User: The target is the addiction module toxin RelE from Paenibacillus: MFKVIVYEDDQGYSPFEKFYNELDEKARTDKSARGLIKKLNYCIGILSEGGTRAGEKFTKHIQGKLWELRPDDHRVFFFLWNGNHIVLLHSFRKETKKTPKAEIEKAQRELEDWVSRHGH

The starting binder is a nanobody, numbered sequentially rather than by an antibody scheme: EVQLVESGGGLVQAGGSLRLSCAASGFTFNKYDSGWYRQAPGKQRVVVASILSRSLTLYPDSVKGRFTISRDNAKNTVYLQMNSLKPEDTAVYYCAKGRSGIPEEEWHWGQGTQVTVSS

A model of the two together, with the target as the first chain:
């Protein structure tokens, strides 16, 4: 099983944690948010067991070390780190068929920031 | 400052249940990741349950459906409910707590509690 961890910048801020906690709080009263949190948990569970071998239904390679997890209409960028670790970077809602270049560039900067502070 | 104290271990028959507790002091739980780990004699310590953020829980296949991690923020306590125990679950169980950006070896670790499952 891969160890799943959540990216934080040098100030301790995590875009994924903020997104996840806000969604989880919203899920207390919103059925759509409750459905999404369940799907996210399921997809992250699949990722933790199989890594990038979970298949194209769940993961897609983007560039270099960067991958995306594919829960419904959301995407979660991640990369493999330090052997058996998975670092979750940030999430966005996909509104087009192609992953926006700006989101990929943001994820690449998050990955580089993590590695610069924690090593490979 | 920070202390983690495990309790609830012991000897149990195969098929039985145990509930482990990990009481923490010096931290609030809502900012840190928590996990349960186990180490059998001569083996490496491995994760058996994690809780990330508020509600994201993860389990390896070997315990999925049998083990449940939970958290009570008011009591500053993390639990591990272990059901349908097998002799293979015999190990020292540790709780650990830390921030995601920190390597696990630098996390806070409890002293461990022995769980022994007899056949």

Where does it sit?

Advisor: Across the target's helices and strands. Its CDR2 lies against target Val4, Tyr20 and Ile44, while CDR1 and CDR3 form salt bridges with target Glu17, Glu8 and Lys3. All structures and binding outcomes here are computed, and none is measured.

User: Suppose L56K were present. Would this be a poorer binder?

Advisor: Yes, it is predicted to be poorer. Binder Leu56 in CDR2 rests against target Tyr20 and Ile44, and with lysine the nanobody cannot be placed reliably. A charge probably suits this hydrophobic patch badly. The starting design remains the incumbent.

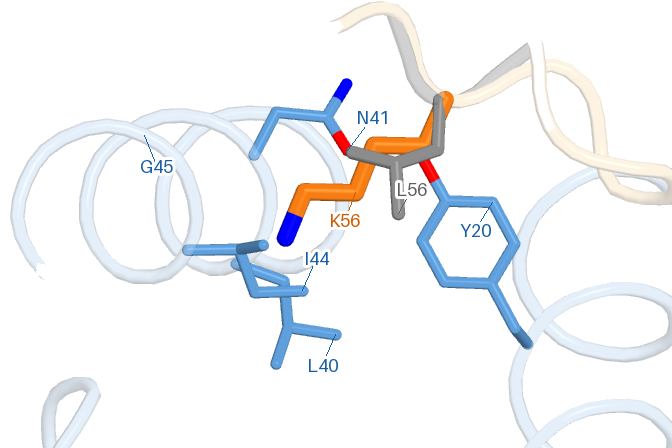
L56K laid onto the earlier pose near target Tyr20 and Ile44, with the old side chain gray, the new one orange and target residues blue. Throughout, dashed lines are the polar contacts of just the one model drawn; only those that persist from model to model count as bonds in the text.

User: Give me a call on W107F: keep, cut, or indifferent?

Advisor: Keep; predicted binding improves. Binder Trp107 in CDR3 only grazes target Lys3, and phenylalanine has no lasting target contact. However, binder Pro103 now meets target Trp81 and Trp114, so the smaller ring may let the loop settle better. W107F joins the incumbent.

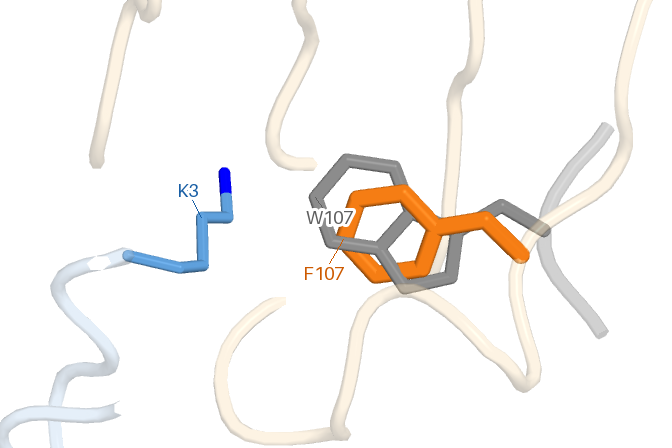
W107F beside target Lys3.

User: How does S53L look for binding?

Advisor: Promising: modelled binding improves. Binder Ser53 in CDR2 hardly reaches target Asn21, whereas leucine nestles among target Val6, Phe16, Glu17 and Tyr20, apparently filling a largely hydrophobic pocket. A backbone hydrogen bond appears between binder Leu56 and target Tyr20, while one between binder Asp61 and target Glu49 goes. S53L is carried forward.

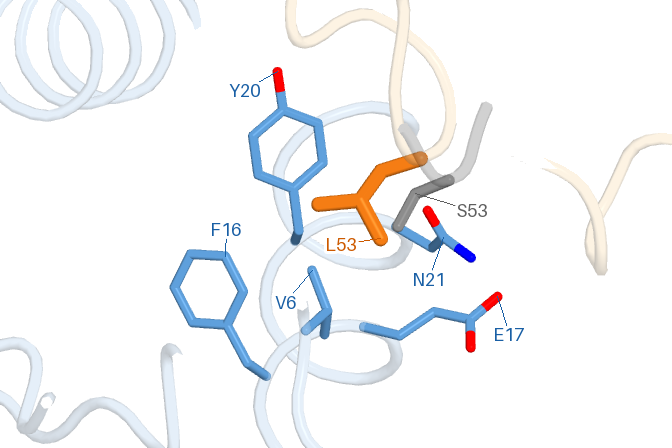
S53L among target Val6, Phe16, Glu17 and Tyr20.

User: Would L58Y disrupt binding?

Advisor: Yes, severe disruption is predicted. Binder Leu58 in CDR2 sits against target Val4 and Ile44, but tyrosine trades both for Met1. Despite some new contacts elsewhere, binder Leu56 also loses its packing with target Tyr20, and binder Pro60 with target Met1. The ring seems too bulky, and leucine stays.

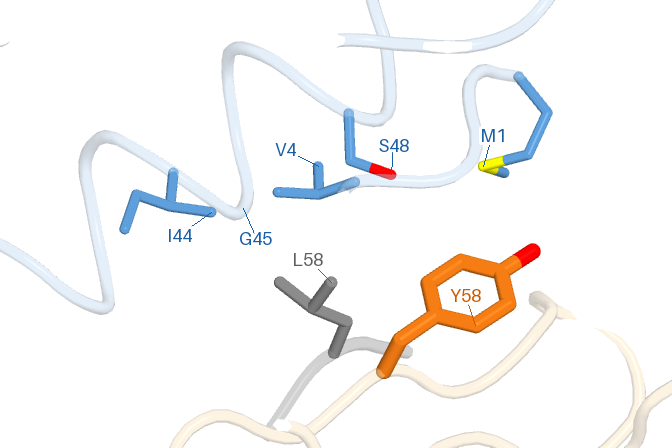
L58Y with target Met1, Val4 and Ile44.

User: Suppose the binder carried R54K. Would it bind more poorly?

Advisor: No, it is expected to bind better, so the incumbent takes R54K. Binder Arg54 in CDR2 lies against target Asn21 and Asp24, with salt bridges to Asp24 and Glu25. Lysine drops the Asp24 bridge and sits near target Arg28, a like charge, but adds a backbone hydrogen bond to Asn21 that may outweigh those costs.

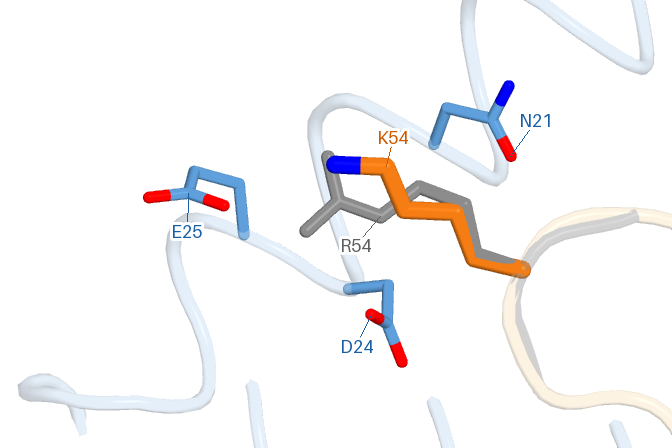
R54K beside target Asn21, Asp24 and Glu25.

User: Your call on Y59V: keep, cut, or indifferent?

Advisor: Indifferent; computed binding is flat. Either side chain at this CDR2 position only brushes target Met1 and Glu49, which may be why. Elsewhere, binder Pro103 gains contact with target Trp81, and binder Ser100 loses a hydrogen bond to the backbone of target Val6. The incumbent keeps tyrosine.

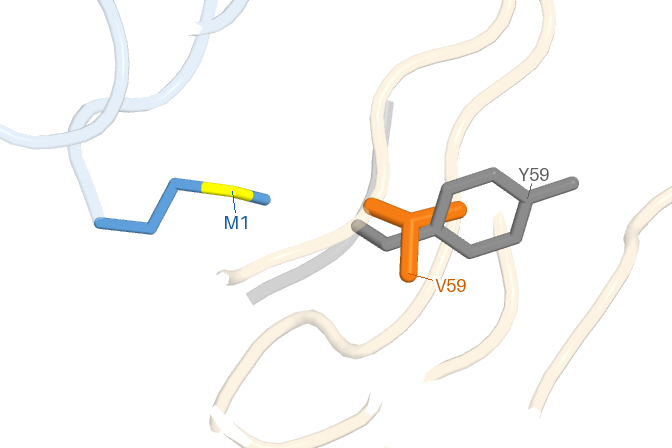
Y59V near target Met1.

User: How does binding look with L58F?

Advisor: Poor; it deteriorates in the prediction, so leucine stays. Phenylalanine retains leucine's contacts with target Val4 and Ile44 and adds Met1 and Ser48. Yet although new salt bridges form, binder Leu53 loses target Val6, and binder Lys54 loses its packing with target Asn21 and its bridge to Glu25. The ring may nudge CDR2 out of place.

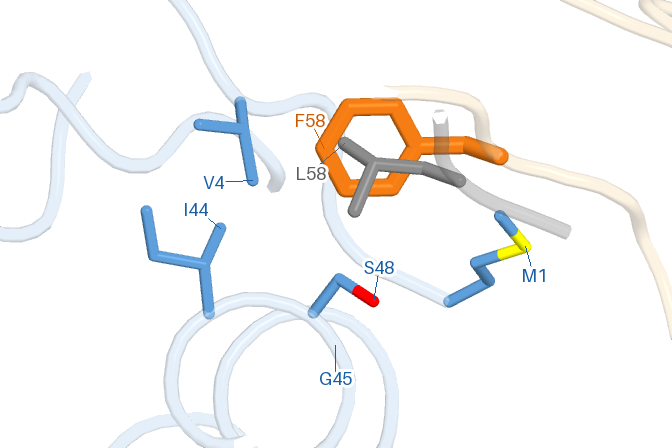
L58F among target Met1, Val4, Ile44 and Ser48.

User: Would S55D disrupt binding to the target?

Advisor: Yes, predicted binding is far worse, and the edit is dropped. Binder Ser55 in CDR2 hydrogen-bonds to target Tyr20 and Asp24. With aspartate, the nanobody adopts another pose, putting this residue against target Lys3. Repulsion from Asp24 is a likely cause.

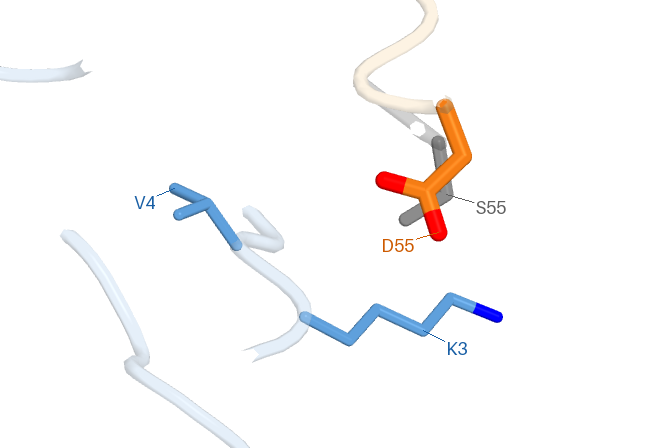
S55D near target Lys3 and Val4, with the old binder laid onto the new pose.

User: Suppose R99Y were present. Would binding be poorer?

Advisor: Yes, far poorer as modelled. Binder Arg99 in CDR3 forms a salt bridge with target Glu8, while tyrosine finds no stable partner on the target. Losing the charge pair probably explains this, and arginine stays.

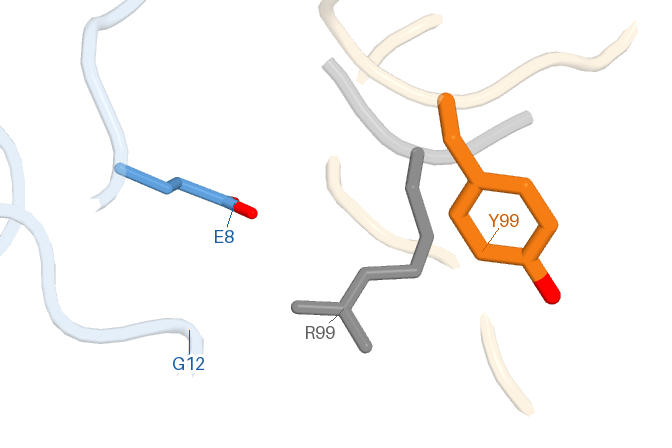
R99Y near target Glu8 and Gly12.

User: Keep, cut, or indifferent on R99N?

Advisor: Cut; predicted binding worsens sharply. Asparagine also gives up the bridge to target Glu8 without replacing it, and binder Glu104 loses its packing against target Lys3. Together, the two trials suggest that polarity cannot substitute for arginine's charge and reach.

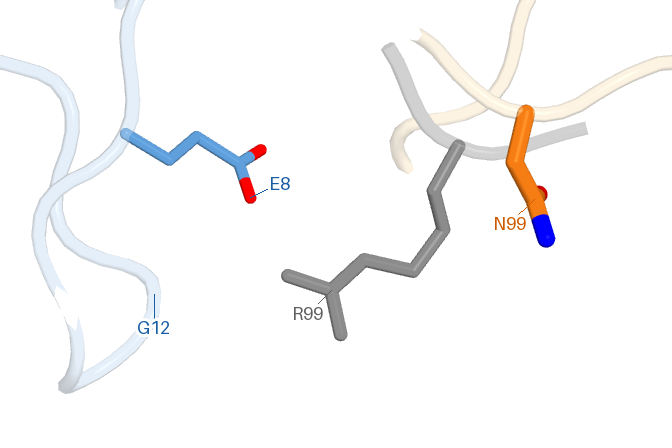
R99N near target Glu8 and Gly12.

User: How does L53H look?

Advisor: Very poor; computed binding deteriorates greatly. Binder Leu53 fits among target Val6, Phe16, Glu17 and Tyr20, whereas histidine leaves the nanobody with no dependable placement. A rigid, polar ring presumably suits that pocket badly. The incumbent stands.

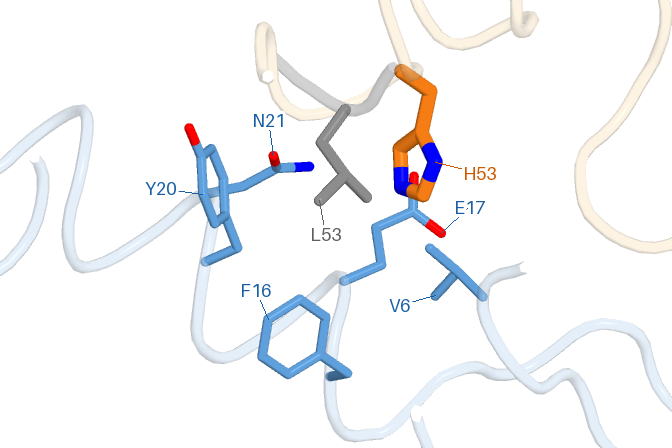
L53H laid onto the earlier pose, among target Val6, Phe16, Glu17 and Tyr20.

User: Would S55Y disrupt binding?

Advisor: No, it is predicted to enhance binding, and it joins the incumbent. Tyrosine loses serine's hydrogen bond to target Tyr20 but keeps the one to Asp24 and also leans against that residue. Binder Lys54 switches its bridge from target Glu25 to Asp24, binder Leu58 gains target Met1, and binder Pro103 gains target Trp81. The added packing may outweigh losses such as binder Leu56's backbone bond to target Tyr20.

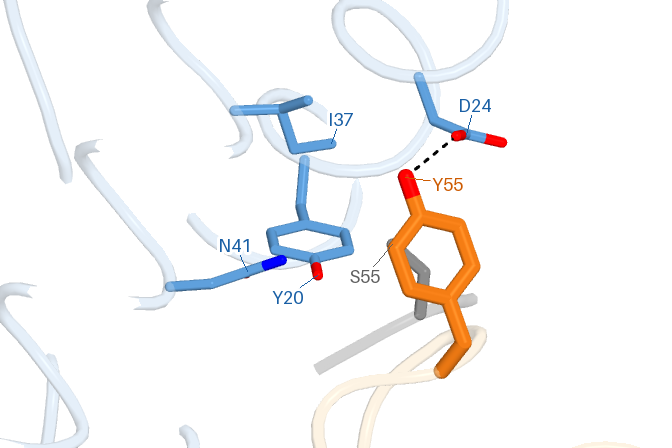
S55Y with target Tyr20, Asp24, Ile37 and Asn41.

User: Suppose the nanobody had K31S. Would it be a poorer binder?

Advisor: Yes, a poorer one by prediction. Binder Lys31 in CDR1 forms salt bridges with target Glu8 and Glu17 and hydrogen-bonds to the backbone of Gly12. Serine manages only a hydrogen bond to Glu17, probably lacking the length and charge this acidic patch favors. Lysine stays.

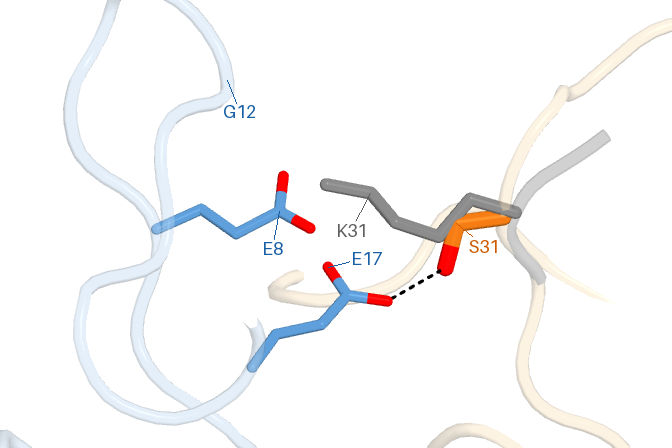
K31S with target Glu8, Gly12 and Glu17.

User: Give me a call on E104D: keep, cut, or indifferent?

Advisor: Cut; modelled binding is much worse. Binder Glu104 in CDR3 rests against target Lys3 and His85, forming a salt bridge with the first and a hydrogen bond with the second. Aspartate loses the bridge and the His85 packing. The charge is unchanged, so shorter reach is the likely problem.

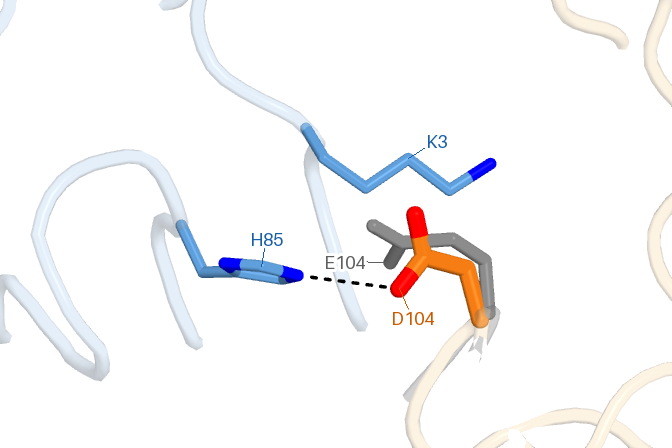
E104D beside target Lys3 and His85.

User: How does L53G look for binding?

Advisor: Very poor; expected binding falls steeply. Glycine removes the side chain that meets target Val6, Phe16, Glu17 and Tyr20, and no trustworthy pose emerges. This suggests that filling the pocket anchors CDR2. Leucine remains.

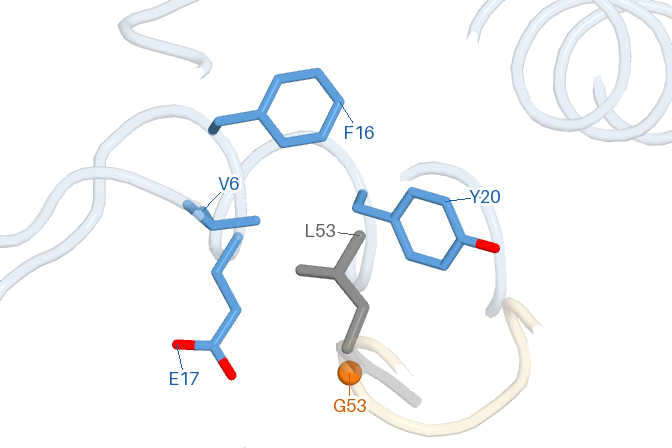
L53G laid onto the earlier pose, with target Val6, Phe16, Glu17 and Tyr20.

User: Would L53D disrupt binding?

Advisor: Yes, disruption is predicted, so the incumbent is unchanged. The pose changes, and aspartate hydrogen-bonds to target Ser48 instead of occupying leucine's pocket, probably because burying a charge there is costly.

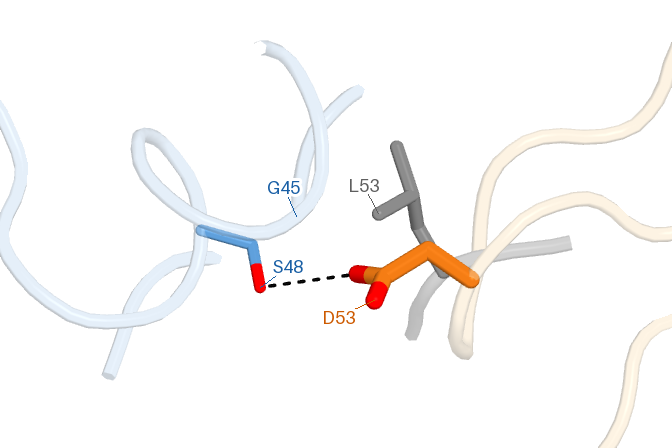
L53D near target Gly45 and Ser48, with the old binder laid onto the new pose.

User: Which design is best overall?

Advisor: The one carrying S53L, R54K, S55Y and W107F, which has a confidently modelled interface and is predicted to bind far better than the start: EVQLVESGGGLVQAGGSLRLSCAASGFTFNKYDSGWYRQAPGKQRVVVASILLKYLTLYPDSVKGRFTISRDNAKNTVYLQMNSLKPEDTAVYYCAKGRSGIPEEEFHWGQGTQVTVSS

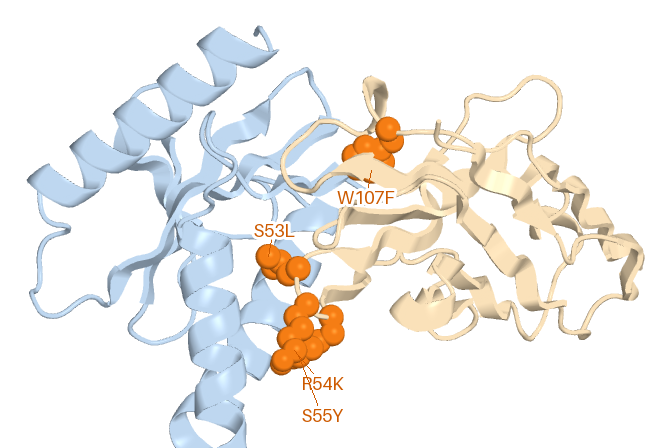
The whole final complex, with the target pale blue, the binder pale orange and side chains that differ from the start as orange spheres.

User: What does this target want from a binder?

Advisor: The predictions favor a hydrophobic CDR2 core of leucines: binder Leu53 in the pocket by target Val6, Phe16 and Tyr20, binder Leu56 against target Ile44, and binder Leu58 against target Val4 and Ile44. Beside it, they favor binder Lys54 and Tyr55 engaging target Asp24.

They also favor long, complementary charges: binder Lys31 at target Glu8 and Glu17, and binder Glu104 at target Lys3. Binder Arg99 is preferred too, although its bridge to target Glu8 is not among the final contacts. Phenylalanine at binder position 107 seems to help indirectly, perhaps by letting binder Pro103 reach target Trp81 and Trp114.

On the binder, the predictions argue against glycine, histidine or aspartate at 53, a negative charge at 55, a positive one at 56, aromatic rings at 58, and shortening or neutralizing the side chains that reach target Lys3, Glu8 and Glu17.